The starting design is a nanobody modelled against a CARD domain-containing protein from Patella caerulea. All structures and binding outcomes here are computational predictions, made in silico rather than measured.

Target sequence: MQKQSSERIPDEHMAILQPHHDYMLDKIDPEPIVHSMFSKEIFSLDDKEQVLKADNRRNKMVIFLKLLYRSGSNAYPVFYEALENSGYVEMIKLFDDQDKQNRTSEPTFDLK

Starting nanobody sequence: EVQLVESGGGLVQAGGSLRLSCVASGITFDTSDVAWYRQPPGNERDWVATIFKPREFYADSVKGRFTVSRDNAKNTLYLQMNSLEPEDTATYYCWDLDNDIWGQGTLVTVSS

Folding the sequences together gives this model.
Amino acid sequence: MQKQSSERIPDEHMAILQPHHDYMLDKIDPEPIVHSMFSKEIFSLDDKEQVLKADNRRNKMVIFLKLLYRSGSNAYPVFYEALENSGYVEMIKLFDDQDKQNRTSEPTFDLK
Amino acid sequence: EVQLVESGGGLVQAGGSLRLSCVASGITFDTSDVAWYRQPPGNERDWVATIFKPREFYADSVKGRFTVSRDNAKNTLYLQMNSLEPEDTATYYCWDLDNDIWGQGTLVTVSS
Repeated sequence: MQKQSSERIPDEHMAILQPHHDYMLDKIDPEPIVHSMFSKEIFSLDDKEQVLKADNRRNKMVIFLKLLYRSGSNAYPVFYEALENSGYVEMIKLFDDQDKQNRTSEPTFDLK
Repeated sequence: EVQLVESGGGLVQAGGSLRLSCVASGITFDTSDVAWYRQPPGNERDWVATIFKPREFYADSVKGRFTVSRDNAKNTLYLQMNSLEPEDTATYYCWDLDNDIWGQGTLVTVSS
């Protein structure tokens, strides 16, 4: 519906995340990250509780990513900072490399 | 109860085309975010494309050659693969990101 498309993560951020969706499921523990997402008001209390109730780390991360992708324009920057503060240095490098690749692969059509 | 079944793989000469299908059963497929991944023989599974409605995202290696689409009446996703190269040889998987459900895979072999 209309509300869903207005709340989705921006295409620019999705293009950084999608190539690494499988890696994130395998490697990230969402528990410390979800607290940051809640404290920065990206996730609601209900969102945080849904993540924490899942049976194992992978299932928590499945729920986490589903919520992240539907959390609007501030979701990626807050997620990036939370990963950085939790010491996920390799993940941050993958995102940075992907962002750089995405910018150099696109034609310049920015009017500013 | 939910199942994803891929089909349409086979042997094709370089430069050829194939269309893969992914049929969902047990749920209505039209609201899920879905992806195609591939696993070359003896290698890691690689991201190919994602439908993140209303947008589509592609790996750089397949941009301009592959196209994803959805037929909600048939509860089916498609991957149209054109200008196939030997490096496209892999088992192709459909993945429902919202539910973390994979299909069984369909083998594509591209000969020189």

Residues are numbered sequentially along each chain, not by an antibody scheme.

The nanobody sits across a largely helical surface. In CDR1, D33 forms salt bridges with target R8 and R70. In CDR2, F52 lies against target R8, I9, M14 and Y69, F57 covers D11, M14 and A15, and R55 pairs with D11. CDR3 places W95 and L97 beside target H21, while its D98 and D100 pair with target R70 and R58. Framework residues Y37 and W47 meet the target around Q18, P19 and D22.

## Step 1: D33R

The CDR1 edit D33R is strongly disfavored by the calculation. The aspartate paired with target R8 and R70. In an altered pose, the arginine finds target D11 and the backbone of I9 and Y69, but lies close to the like charge of R8. A positive residue probably suits this arginine-flanked site poorly.

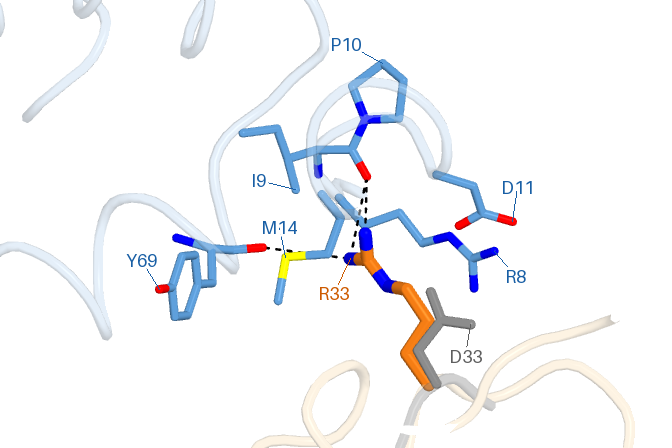
D33R near target R8, D11 and Y69, with the old binder laid onto the new pose; the old side chain is gray, the new one orange and target residues blue. Dashes in these pictures mark polar contacts in a single prediction; the text follows the consensus of the predictions, so the two can differ.

## Step 2: L97D

With L97D in CDR3, predicted affinity falls sharply. The leucine rested against target H21, whereas the variant cannot be placed reliably. With no new contacts to inspect, one can only infer that a short, charged side chain is a poor substitute for this nonpolar contact.

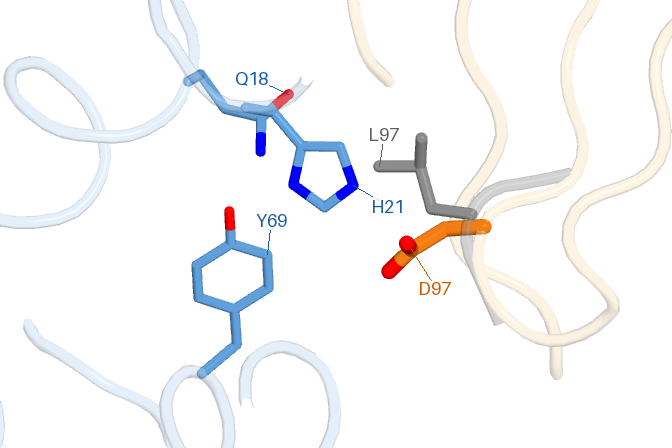
L97D laid onto the earlier design's pose, beside target Q18, H21 and Y69.

## Step 3: R55Y and L97M

Together, R55Y in CDR2 and L97M in CDR3 rank far lower than the starting design. The nanobody docks differently: position 55 trades its salt bridge to target D11 for contact with M14, and position 97 leaves H21 for K66. Neither edit can be blamed individually.

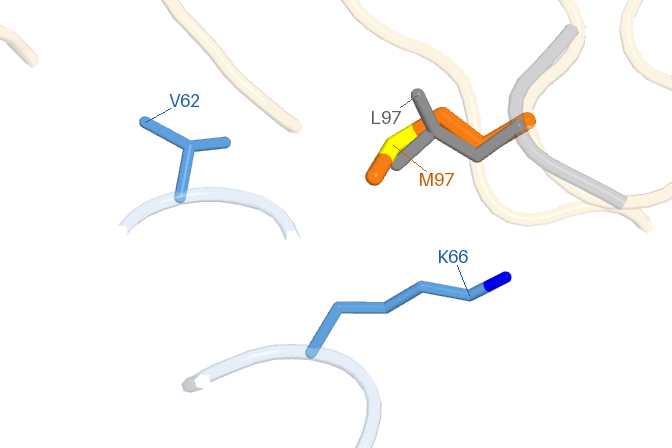
L97M near target V62 and K66, with the old binder laid onto the new pose.

## Step 4: K53E

K53E, in CDR2, is predicted to stabilize the complex and becomes the running best. Lysine and glutamate make the same backbone hydrogen bond to target R8, so the contacts do not explain the gain. Replacing a positive charge with a negative one near that arginine may improve the electrostatics.

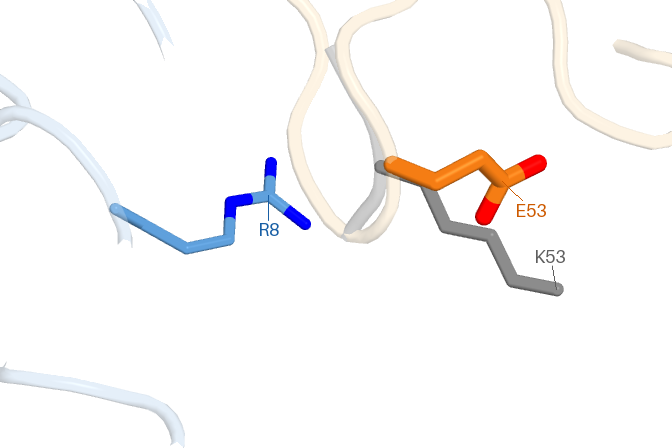
K53E beside target R8.

## Step 5: F52M

The CDR2 substitution F52M is computed to be unfavorable. The phenylalanine touched target R8, I9, M14 and Y69; the methionine, in a changed binding mode, meets K66 and Y69. A flat aromatic ring probably fills this site in a way that a flexible chain cannot.

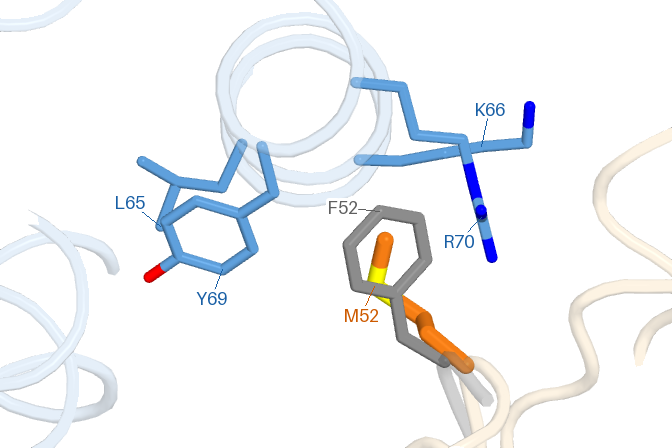
F52M near target K66, Y69 and R70, with the old binder laid onto the new pose.

## Step 6: L97F

L97F ranks lower than the running best. The new CDR3 ring keeps leucine's contact with target H21 and also reaches Q18, so no lost contact accounts for the result. The site may prefer leucine's size and branched shape to a larger, rigid ring.

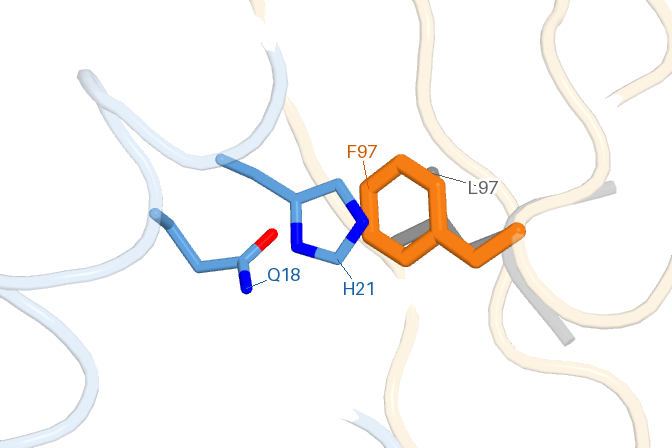
L97F with target Q18 and H21.

## Step 7: F57V and D98A

Combining F57V in CDR2 with D98A in CDR3 is predicted to destabilize the complex severely. Valine retains target D11 but loses M14 and A15, and alanine gives up K66 and only grazes V62. Nanobody Y37 exchanges target D22 for the backbone of Q18, and nanobody D60 approaches the like-charged target E106. Lost packing is a plausible cause, though the edits' shares cannot be separated.

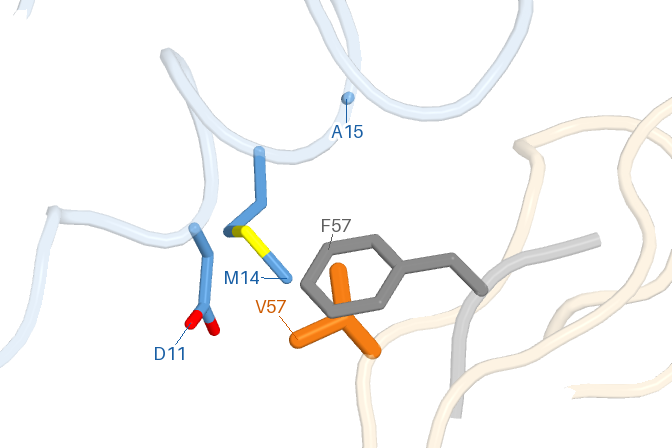
F57V with target D11, M14 and A15.

## Step 8: R55S

Predicted affinity rises with R55S, which is carried forward alongside K53E. A hydrogen bond from serine replaces the CDR2 arginine's salt bridge to target D11, while nanobody F52 gains contact with target R70 and P54 with R8. A small, neutral side chain may let the loop settle closer, and it removes another positive charge from the vicinity of R8.

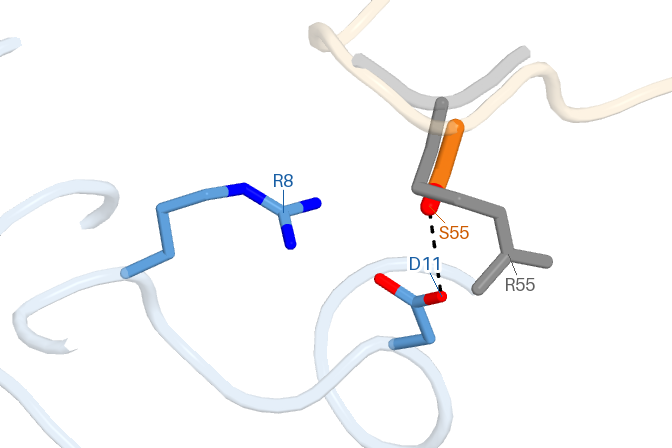
R55S with target R8 and D11.

## Step 9: V34I and P54E

The pair V34I in CDR1 and P54E in CDR2 is heavily disfavored by the calculation. Neither residue at position 34 touches the target consistently. At 54, proline's contact with target R8 becomes a salt bridge, but in a different docking arrangement. Losing proline's rigidity or adding bulk at 34 could each disturb the loops.

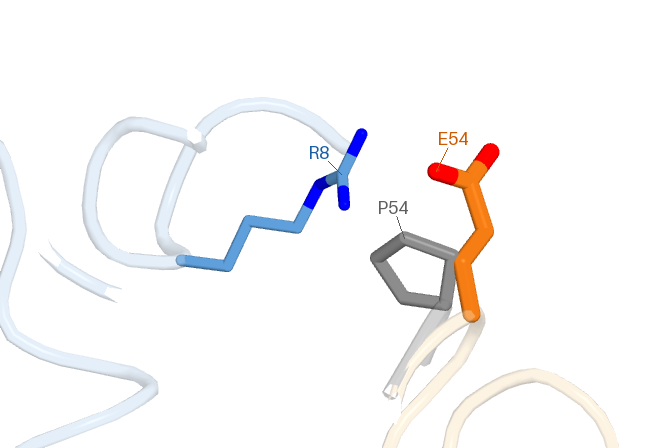
P54E near target R8, with the old binder laid onto the new pose.

## Step 10: D98I and D100E

Two CDR3 edits, D98I and D100E, are computed to be highly unfavorable. Previously, D98 lay against target K66, and D100 paired with R58 while touching V62. The variant yields no dependable model of the complex. Removing one acid and lengthening the other may upset the match to this basic patch, but the responsible edit is unknown.

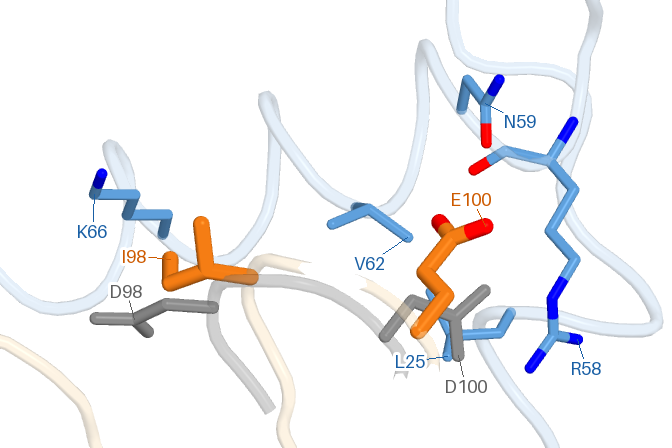
D98I and D100E laid onto the earlier design's pose, near target R58, V62 and K66.

## Step 11: D33L and E56T

D33L in CDR1 with E56T in CDR2 is favored by the calculation, and both join K53E and R55S in the running best. Position 33 gives up its remaining salt bridge, to target R70, and nestles against M14 and Y69. R70 instead pairs with nanobody D98 and forms a backbone hydrogen bond with T31, while nanobody F52 loses target I9 and P54 loses R8.

Position 56 has no persistent contact before or after. Leucine's nonpolar fit is therefore an appealing explanation, but it is not tested alone.

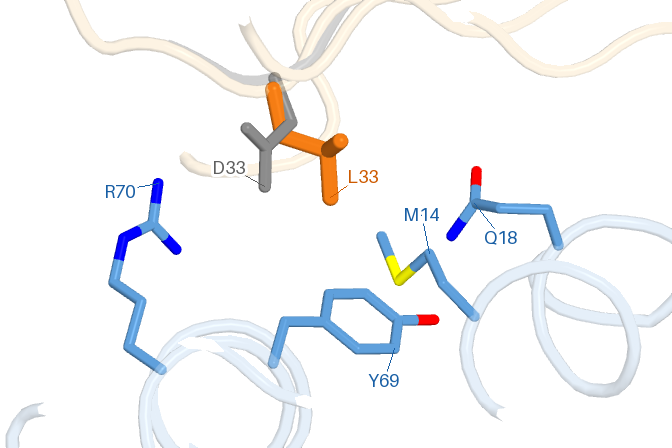
D33L among target M14, Q18, Y69 and R70.

## Step 12: W95K

W95K, in CDR3, brings a steep fall in predicted affinity. Tryptophan spanned target H21, D22 and L25, whereas lysine offers a salt bridge to D22. The nanobody slips, separating its L33 from target M14 and its Y37 from D22. The charge pair apparently cannot replace the broad surface of the indole ring.

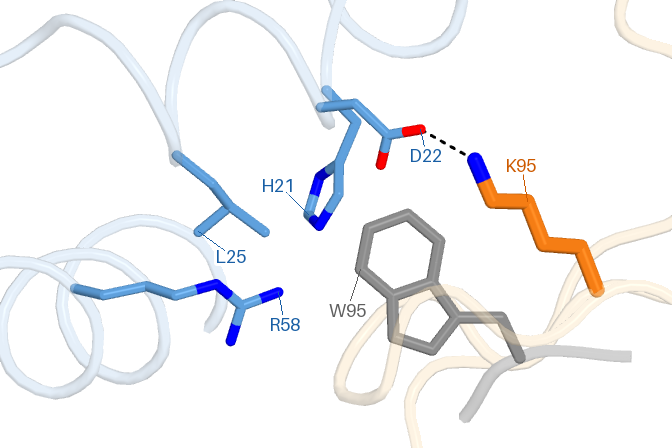
W95K with target H21, D22, L25 and R58.

## Step 13: S32T

S32T leaves predicted affinity essentially unchanged and is not retained. The CDR1 serine had no stable contact, and threonine merely brushes target R70, consistent with a position at the rim of the interface.

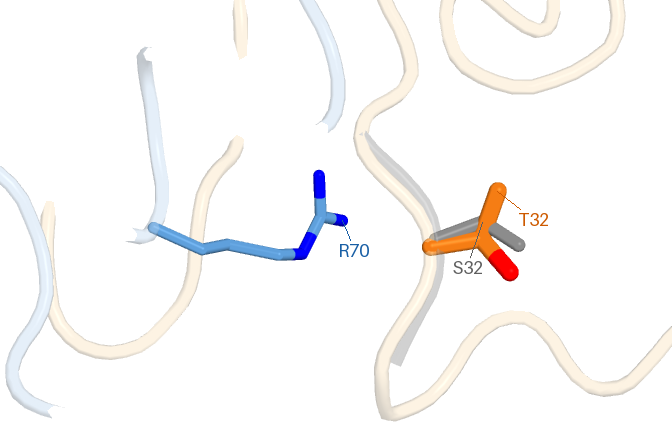
S32T beside target R70.

## Step 14: F57N and L97F

The variant carrying F57N in CDR2 and L97F in CDR3 ranks lower. Asparagine only skims target D11, M14, A15 and Q18, where the ring lay firmly against the first three; position 97 still meets H21. Because L97F alone was disfavored in step 6, the loss cannot be assigned to the asparagine.

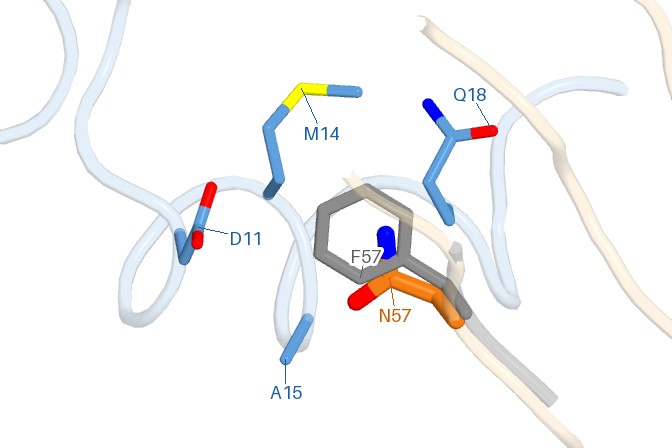
F57N with target D11, M14, A15 and Q18.

## Step 15: S32I

With S32I, the design ranks about level with the running best, which stands. Like threonine, isoleucine makes only a glancing contact with target R70, so extra nonpolar bulk at this CDR1 position seems to find little to cover.

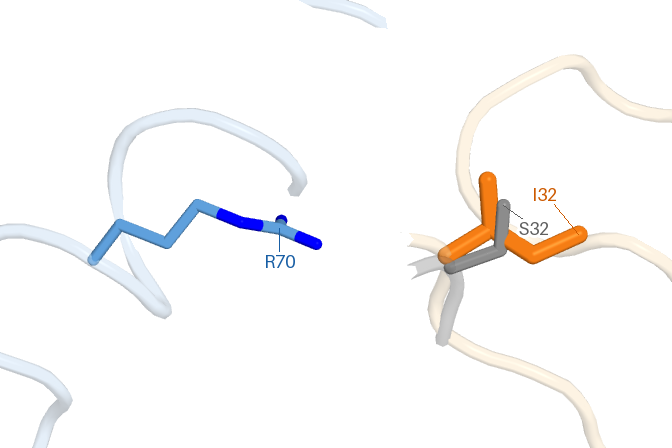
S32I beside target R70.

## Step 16: F57Y

F57Y is computed to be neutral and is not adopted. The CDR2 tyrosine preserves the ring's contacts with target D11, M14 and A15, reaches F109, and adds hydrogen bonds to R8 and D11. These bonds may do no more than repay the cost of removing water from the polar groups.

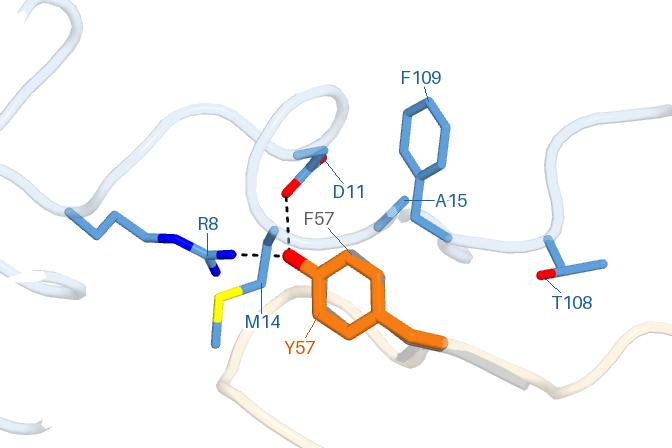
F57Y with target R8, D11, M14, A15 and F109.

## Step 17: F52Y

The calculation shows no real preference for F52Y, so phenylalanine stays. Tyrosine keeps the backbone hydrogen bond to target R8 and the contacts with R8, M14 and Y69. It loses R70, while neighboring nanobody S55 gains a hydrogen bond to R8. Set beside F52M, this suggests that the aromatic ring is what counts at this CDR2 position.

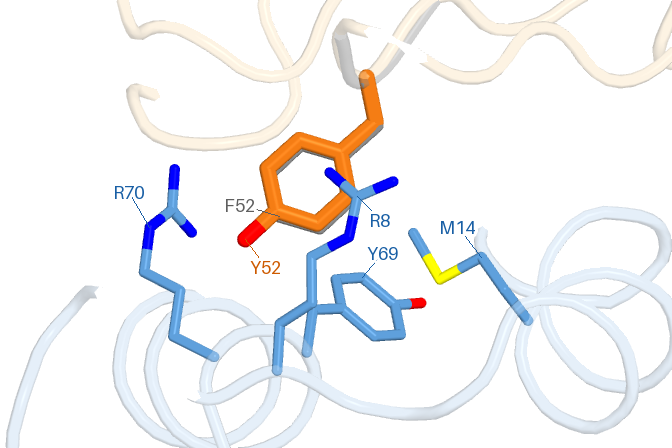
F52Y among target R8, M14, Y69 and R70.

## Step 18: D98Y

Predicted affinity holds roughly steady with D98Y, and the running best is unchanged. The CDR3 tyrosine still lies against target K66 but forfeits the salt bridge to R70. Nanobody T31 and F52 also lose R70, and L33 loses M14. The salt bridge thus appears dispensable, perhaps because the ring compensates along K66.

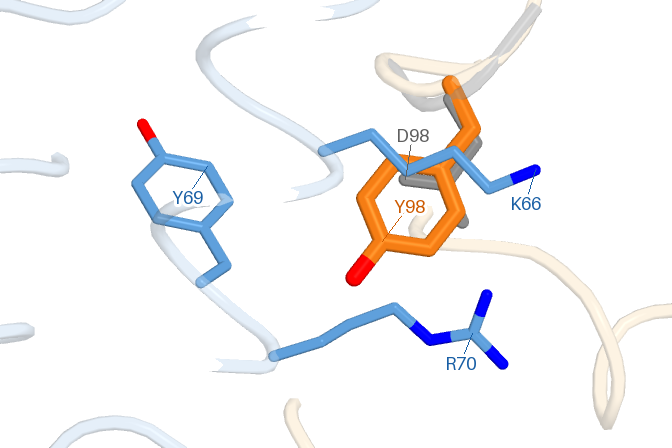
D98Y with target K66, Y69 and R70.

## Step 19: S55D and L97N

S55D in CDR2 together with L97N in CDR3 is predicted to destabilize the complex greatly. Position 55 abandons its hydrogen bond to target D11 for a salt bridge with R8, and asparagine adds a hydrogen bond to H21. The nanobody shifts, its L33 leaving target M14 and its Y37 leaving D22. Repulsion between the new aspartate and D11, or loss of leucine's nonpolar surface, could each contribute.

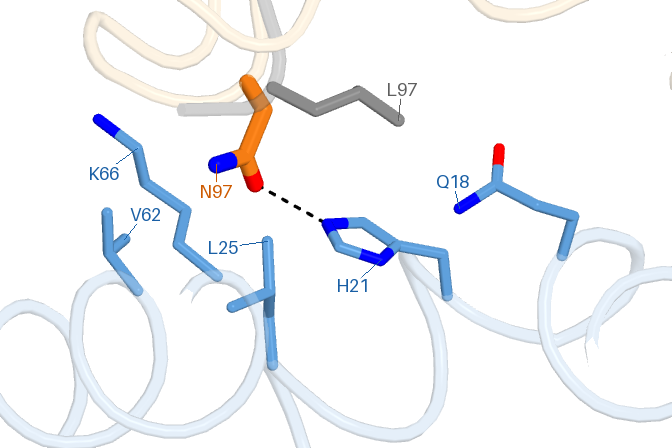
L97N with target Q18, H21, L25, V62 and K66.

## The final design

The best design overall is that of step 11, carrying D33L, K53E, R55S and E56T. It ranks far higher than the start, and its interface is predicted with confidence.

Final nanobody sequence: EVQLVESGGGLVQAGGSLRLSCVASGITFDTSLVAWYRQPPGNERDWVATIFEPSTFYADSVKGRFTVSRDNAKNTLYLQMNSLEPEDTATYYCWDLDNDIWGQGTLVTVSS

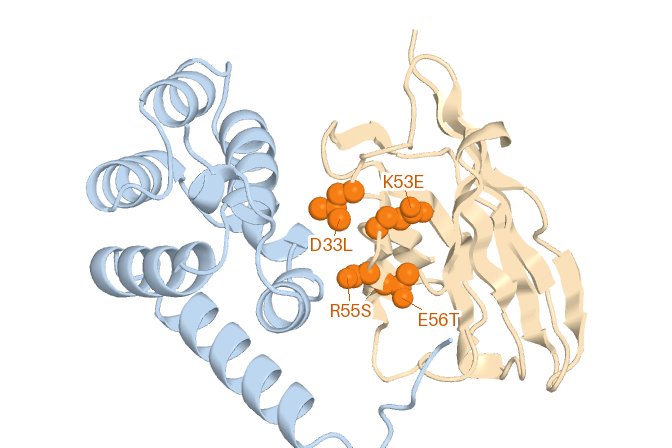
The whole final complex, with the target pale blue, the binder pale orange and the side chains that differ from the start as orange spheres.

## What the target wants from a binder

The predictions favor nonpolar cover over the target's helices. The nanobody does best with an aromatic ring at 52, against target M14 and Y69, with tryptophan at 95, across H21, D22 and L25, and with leucine at 97, beside H21. Phenylalanine and tyrosine serve equally at 52 and at 57, which covers target D11, M14 and A15. Leucine at 33 extends this surface, although its support comes from a paired edit.

Near target R8 and D11, the calculations prefer glutamate at nanobody position 53 and serine at 55 to the original basic residues. The final model also holds target R58 through D100, Q18 through T50 and D22 through Y37, none of which is tested alone. Position 32 tolerates threonine or isoleucine, and 98 accepts tyrosine as readily as aspartate.

The predictions argue against arginine at 33, methionine at 52, lysine at 95, and aspartate or phenylalanine at 97. Smaller residues at 57 also fare poorly, though only in combination with other edits. A new salt bridge is not enough to recommend an edit: at 33, 54, 55 and 95, one appears in a variant that leaves the established pose and ranks far lower.